A minibinder against the LPS export protein LptC

The surface of LptC considered here is a patch of beta strands and adjoining loops in the C-terminal half of the chain, with a mixture of hydrophobic, polar and charged side chains. The protein, from Sphingobacteriaceae, belongs to the ABC transporter system that exports lipopolysaccharide (LPS).

Target sequence: MNVVGKIFRMTLPASLGVILLASCETDLKEVDRIAAIQAEEPVDISQGVTVVYSDSALVKAQMTAPEMRHYNVEKPYYEFQKGVTIIFFDDIGAETQRITSDYAIQKETEELTEFRGNVVITRADGSIIKTEELIYDQKANTFYNHVPIEAYFKDGRGNFMGSSFTSDASFENIEVQNSTGLYIFEDGEGPAFR

Starting minibinder, 87 residues: GEKKEIEVDESILTENFKLLSAEAERDGDEVTVSLIIKMNFKWGWNLMLFLNLVVDAEELKTEEDVKEWIEEVLREDLSAIEEDNAN

This is the structural model for those sequences.
Amino acid sequence: MNVVGKIFRMTLPASLGVILLASCETDLKEVDRIAAIQAEEPVDISQGVTVVYSDSALVKAQMTAPEMRHYNVEKPYYEFQKGVTIIFFDDIGAETQRITSDYAIQKETEELTEFRGNVVITRADGSIIKTEELIYDQKANTFYNHVPIEAYFKDGRGNFMGSSFTSDASFENIEVQNSTGLYIFEDGEGPAFR
Amino acid sequence: GEKKEIEVDESILTENFKLLSAEAERDGDEVTVSLIIKMNFKWGWNLMLFLNLVVDAEELKTEEDVKEWIEEVLREDLSAIEEDNAN
Repeated sequence: MNVVGKIFRMTLPASLGVILLASCETDLKEVDRIAAIQAEEPVDISQGVTVVYSDSALVKAQMTAPEMRHYNVEKPYYEFQKGVTIIFFDDIGAETQRITSDYAIQKETEELTEFRGNVVITRADGSIIKTEELIYDQKANTFYNHVPIEAYFKDGRGNFMGSSFTSDASFENIEVQNSTGLYIFEDGEGPAFR
Repeated sequence: GEKKEIEVDESILTENFKLLSAEAERDGDEVTVSLIIKMNFKWGWNLMLFLNLVVDAEELKTEEDVKEWIEEVLREDLSAIEEDNAN
């Protein structure tokens, strides 16, 4: 299931038919008038953005950002210079996970979304992955990165680190490279081993 | 150094905690123990971890030393994982 990928297809024309950007306030006629005034800058800037992805009237994810920039260049892309928060929901509307970062870029042509800076993935059970880079590949429907991660089990039960990771879209199955430690704490303090 | 595959007592492995690979290589005064571990948590992640643990060669002088060390490491982690999965 590719919930995150569908959120990041905000730029897709109606011809794709599956992406509903009900909270995206893009009005092509108003954009045309503004673009004529700002002809020398190929960027559309939106403030206070909320994007809701739904499938058959069920909200699957919600993205919020203080600012969204859409670059109308040869390879169009969206940029979130002031950070993003993305919340995912199950079929009954309960939050399953969220991703926050200081920066994101969605590359439409490559079908890749990159989150950068203080990237935090929080699952509903309280487990957390922290890193500085997270990449979503829409075609493969996978997350991965190329920089260290630090992960924490819920309730302070342990942590581990790695040089990189890959994961399925639900962060349920995670592969961690070059882990240098795995600590499991019986009472939330002290290492179980190194 | 020569890489050696280390066999562990299968009775310490469970459905939720599997050792896919265990190898050790001595390089000078250090032994590198490389493990591939698959862990399943009831309410968390299904993890595949690639670990490289460096230990002083004076602490792990024989293949049996390495085996016992790995088994103790796994036993401690297994107990914690099974407790978490029960709750």

All structures and binding outcomes described here came from prediction, and none was measured. Each trial altered the best binder so far, called the parent, and was compared with it.

Trial 1 changed W to Y at position 43, in a binder loop, and L to F at position 47, in its third strand. The starting design had no reliably placed complex, so neither residue had assignable contacts. The pair was predicted to impair binding and was dropped. The variant could not be placed either, leaving the result unexplained.

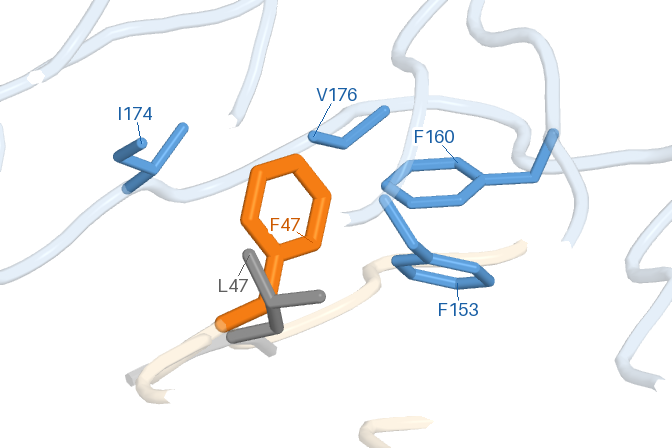
L to F at position 47, with the old side chain in gray, the new in orange, and target F153, F160, I174 and V176 in blue. These views use one predicted model apiece and draw its polar contacts as dashes; only those that persist from model to model count as bonds in the text.

Trial 2 combined N to K at position 46 and L to H at position 51, both in the third strand, with D to K at position 77 in the helix. This set was computed to be unfavorable, and the starting design remained the parent. Again there were no dependable contacts to interpret.

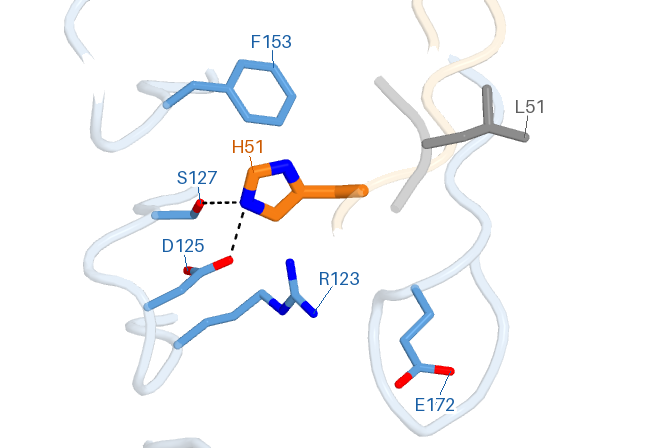
L to H at position 51, overlaid near target R123, D125, S127, F153 and E172.

Trial 3 made a single substitution in the helix, D to I at position 84. It was predicted to improve binding greatly and became the parent. The binder now had a well-defined position, with I84 against target F153 and I184 and its backbone hydrogen bonded to target R157. Burying an aspartate beside hydrophobic groups costs it its bound water, so isoleucine probably supplied an anchor that the charged residue could not.

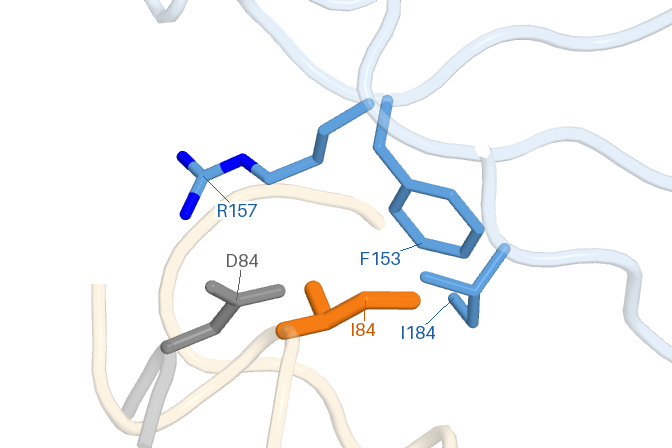
D to I at position 84, with target F153, R157 and I184.

Trial 4 changed N to T at position 46 and, in the helix, R to K at position 75 and D to I at position 77. Binder N46 had paired its backbone with target E172 and I174 and hydrogen bonded to N173. Binder R75 had no lasting contact, and D77 only grazed target L182. The combination was predicted to be very harmful and was discarded. T46 kept the backbone pairing but lost the bond to N173, and the binder shifted, taking its M39 and F41 off target L182. The missing bond may have helped hold the strand in place.

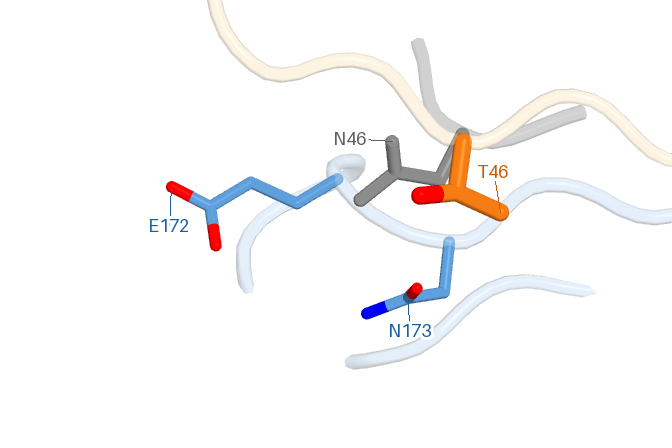
N to T at position 46, with target E172 and N173.

Trial 5 changed M to H at position 48 and L to Q at position 51, both in the third strand. M48 had rested on target E175 while its backbone paired with I174 and V176, and L51 had lain along target S179, T180 and G181. The pair was computed to be favorable and was carried forward. H48 kept the methionine's contacts, while Q51 touched S179 and hydrogen bonded to the T180 backbone. Polar side chains may suit this polar face, though neither substitution was tested alone.

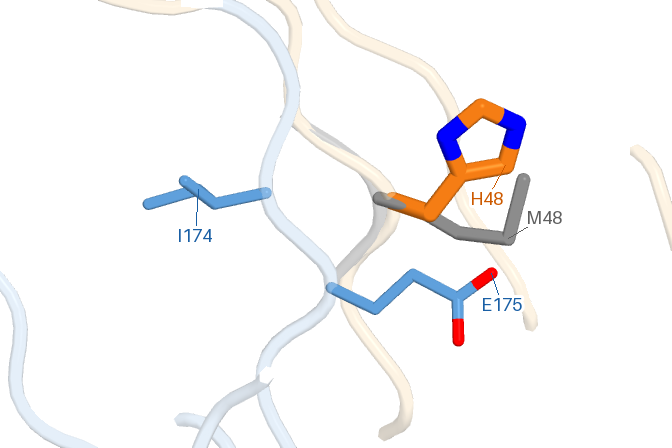
M to H at position 48, with target I174 and E175.

In the same strand, trial 6 changed L to V at position 47 and F to M at position 50. L47 had contacted target F160 and I174, and F50 had lain across target E175 and Q177. Binding was predicted to be greatly impaired, so the parent stayed. Both new residues retained those partners, so the contacts explain little. Shorter valine and flexible methionine may have fitted less snugly.

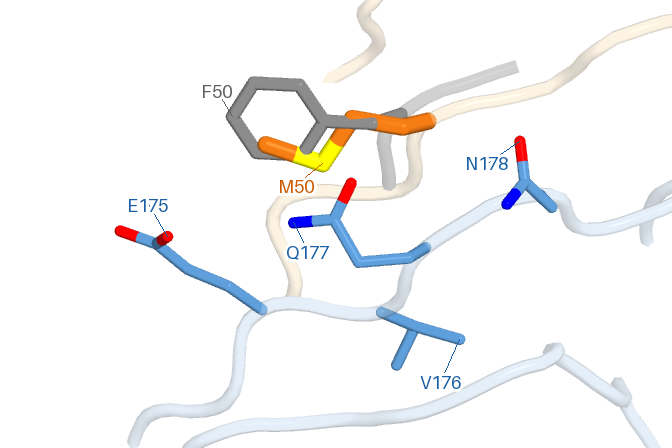
F to M at position 50, with target E175, V176, Q177 and N178.

Trial 7 paired N to L at position 46 with E to V at position 83, in the helix. N46 had bonded to target N173, and E83 had leaned on target I184. The variant was computed to be highly unfavorable and was set aside. It could no longer be placed reliably. Leucine cannot make a side-chain hydrogen bond, which echoes trial 4, but position 83 may share the blame.

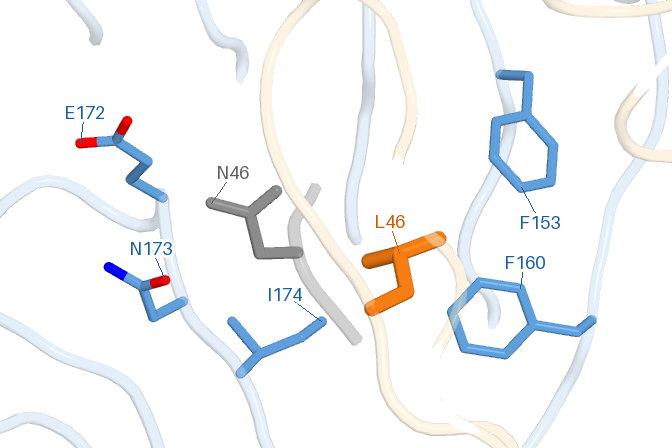
N to L at position 46, overlaid near target F153, F160, E172, N173 and I174.

Trial 8 changed F to L at position 41, H to W at position 48 and Q to Y at position 51. F41, in the second strand, had touched target F153 and L182, while H48 met target E175 and Q51 met target S179 and T180. The set was predicted to be harmless but no help, and was not kept. L41 held the same partners, W48 also reached target N173, and Y51 traded its contacts for target G181. These positions seemed tolerant, although gains and losses could have cancelled.

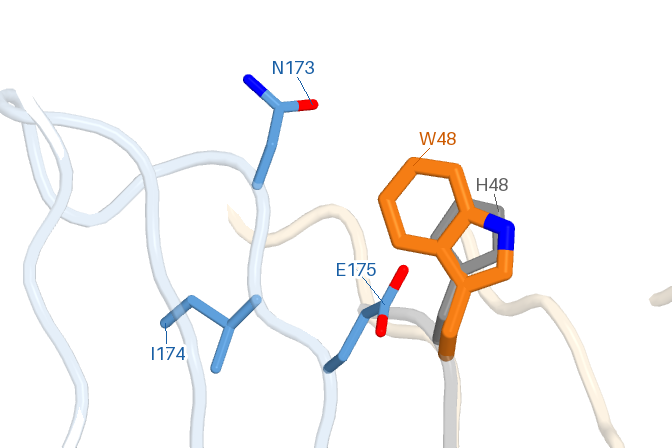
H to W at position 48, with target N173, I174 and E175.

Trial 9 changed W to S at position 43, W to L at position 45 and H to T at position 48. W43 had touched target K154, and H48 target E175. W45, in the third strand, had spread over a broad target patch including I128, Y152, F153 and F160. Together the substitutions were predicted to improve binding, giving a new parent. S43 hydrogen bonded to target D125, L45 sat against target R123 and I174, and T48 kept the histidine's contacts. The smaller residues may have fitted with less strain, so a wider footprint need not be a better one.

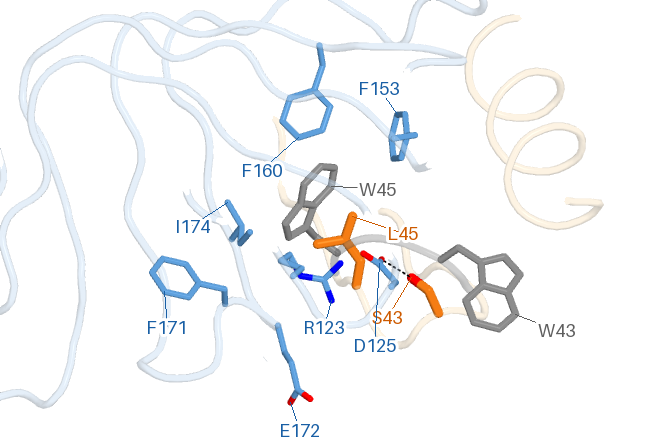
W to L at position 45 and W to S at position 43, with target residues including R123, D125 and I174.

Trial 10 changed L to E at position 45 and N to Q at position 52, further along the strand. L45 had contacted target R123 and I174, and N52 had hydrogen bonded to target N178. The pair was predicted to be very harmful and was rejected. E45 lay close to target D125, the binder shifted, and its S43 lost hold of D125, while Q52 scarcely reached N178. Repulsion between the two acids and the lost bonds could each have contributed.

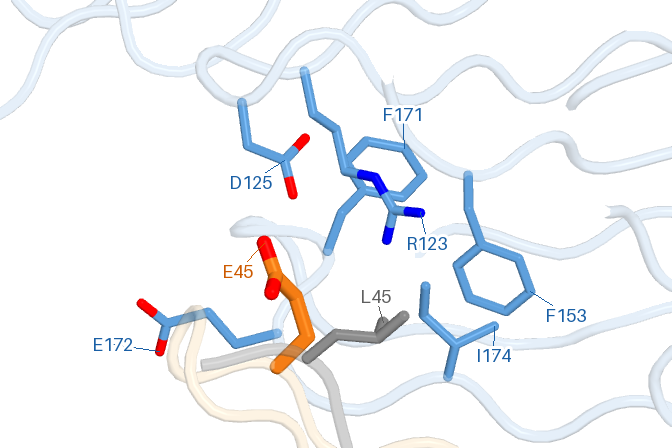
L to E at position 45, with target residues including R123, D125 and I174.

Trial 11 changed only Q to M at position 51, where glutamine had touched target S179 and bonded to T180. The substitution was computed to be about neutral, and the parent was retained. M51 lay along target S179, T180 and G181, and binder L49 and L53 gained contacts with that loop. The added packing perhaps offset the lost hydrogen bond.

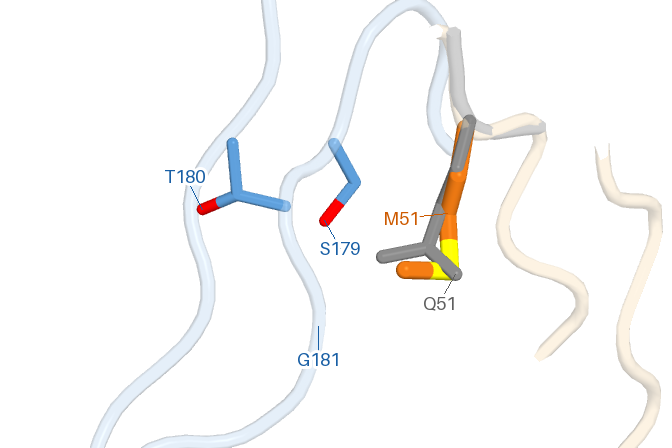
Q to M at position 51, with target S179, T180 and G181.

Trial 12 changed S to T at position 43, L to I at position 47 and F to W at position 50. S43 had bonded to target D125, L47 had met target F160 and I174, and F50 had covered target E175 to Q177. Predicted to impair binding, the set was dropped. T43 kept its bond and W50 added one to E175, but I47 exchanged I174 for target F153, and binder F41 left target L182. Altered hydrophobic packing may have outweighed the extra bond.

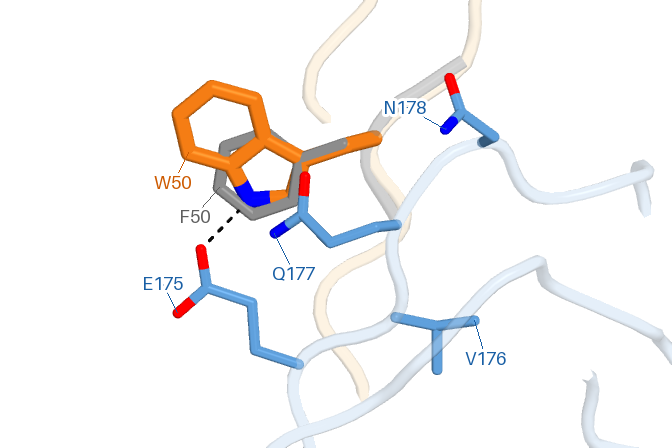
F to W at position 50, with target E175, V176, Q177 and N178.

Trial 13 changed T to H at position 48, where threonine had touched target E175 and paired its backbone with I174 and V176. This reversal was computed to be unfavorable, so threonine stayed. Histidine made the same contacts, which therefore do not explain the difference. Threonine's beta-branched shape favors strands and may have steadied this one. If so, the gain in trial 5 perhaps owed more to position 51.

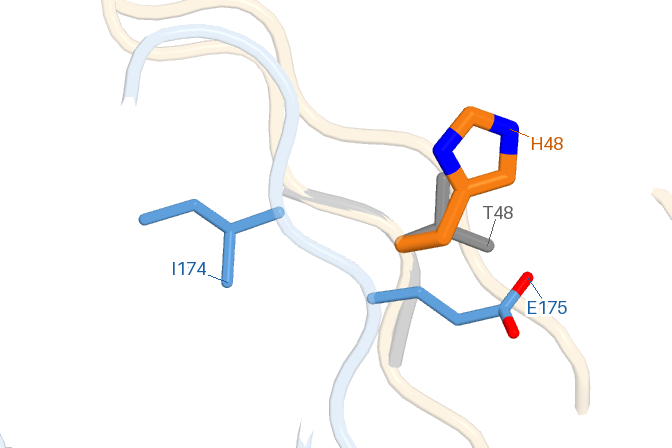
T to H at position 48, with target I174 and E175.

Trial 14 combined Q to M at position 51 with D to Q at position 77 and I to Y at position 81. Q51 had bonded to target T180, and both helix residues had only brushed target L182. Predicted binding was essentially unchanged, and the parent stood. M51 behaved as before, Q77 hydrogen bonded to the L182 backbone, and Y81 stayed peripheral. Binder F41 lost its contact with L182, possibly cancelling any benefit.

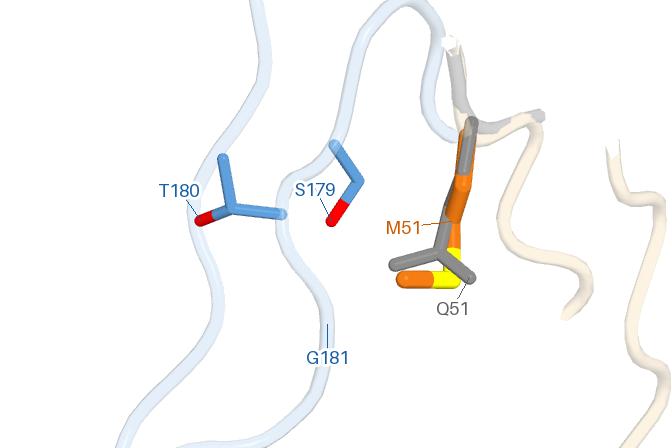
Q to M at position 51, beside target S179, T180 and G181.

Trial 15 changed L to K at position 45, where leucine had rested against target R123 and I174. It was predicted to impair binding severely and was not adopted. K45 formed a salt bridge with target D125 but sat near the positive R123 and lost I174, while binder S43 lost its bond to D125. Taken with trial 10, this suggests that a site flanked by opposite charges suits a neutral residue, since either charge meets a repelling neighbor.

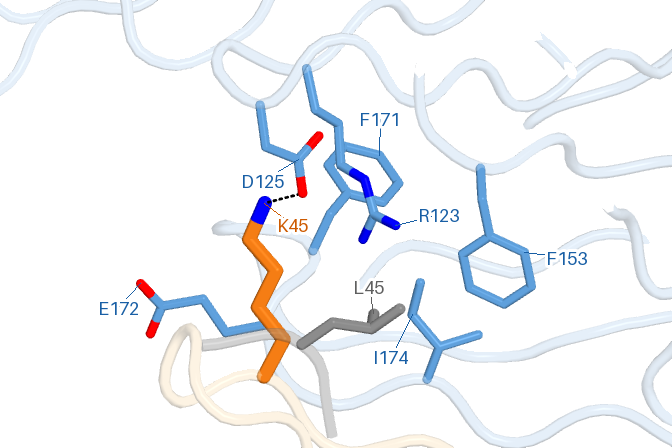
L to K at position 45, with target residues including R123, D125, E172 and I174.

Trial 16 changed L to Q at position 47, L to F at position 49 and I to T at position 84. L47 had contacted target F160 and I174, its strand neighbor L49 target V176 and S179, and I84 target F153 and I184. The set was computed to be highly unfavorable and was discarded. No reliable complex remained. Making two hydrophobic contacts polar was a likely cause, though the larger phenylalanine may also have crowded the interface.

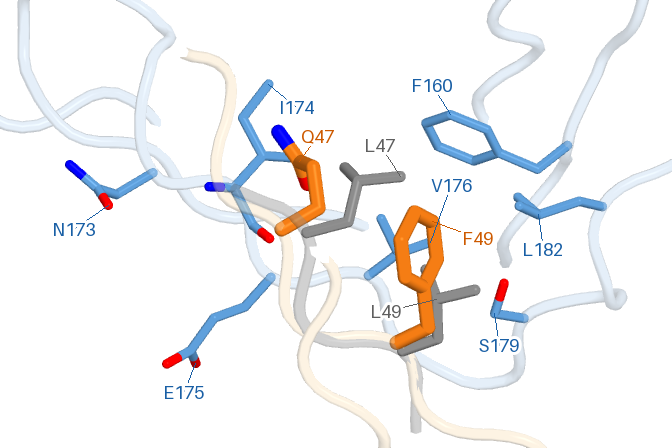
L to F at position 49 and L to Q at position 47, overlaid near target residues including F160, I174, V176 and S179.

The best design overall came from trial 9 and was predicted to bind far better than the start, with a confidently modelled interface. It differed from the start in carrying S43, L45, T48, Q51 and I84.

Final sequence: GEKKEIEVDESILTENFKLLSAEAERDGDEVTVSLIIKMNFKSGLNLTLFQNLVVDAEELKTEEDVKEWIEEVLREDLSAIEEINAN

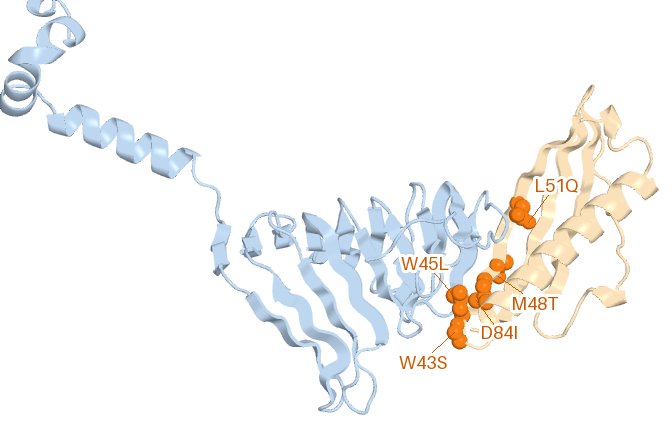
The final complex, with the target in pale blue, the binder in pale orange and side chains that differ from the start as orange spheres.

The predictions favored a binder whose third strand pairs, through the backbone at positions 46, 48 and 50, with the target stretch from E172 to S179. They also favored a hydrophobic helix anchor at position 84 against target F153 and I184, the clearest single gain. Along the binder strand they preferred an uncharged leucine at 45 and threonine over histidine at 48. Combined substitutions gave less direct support for leucine at 47, phenylalanine at 50, and hydrogen bonding side chains at 43, 46 and 52, facing target D125, N173 and N178. Binder position 51 accepted glutamine or methionine. The models argued against charge at 45, polar residues at 47 and 84, and gaining a hydrogen bond or salt bridge at the expense of an existing hydrophobic fit.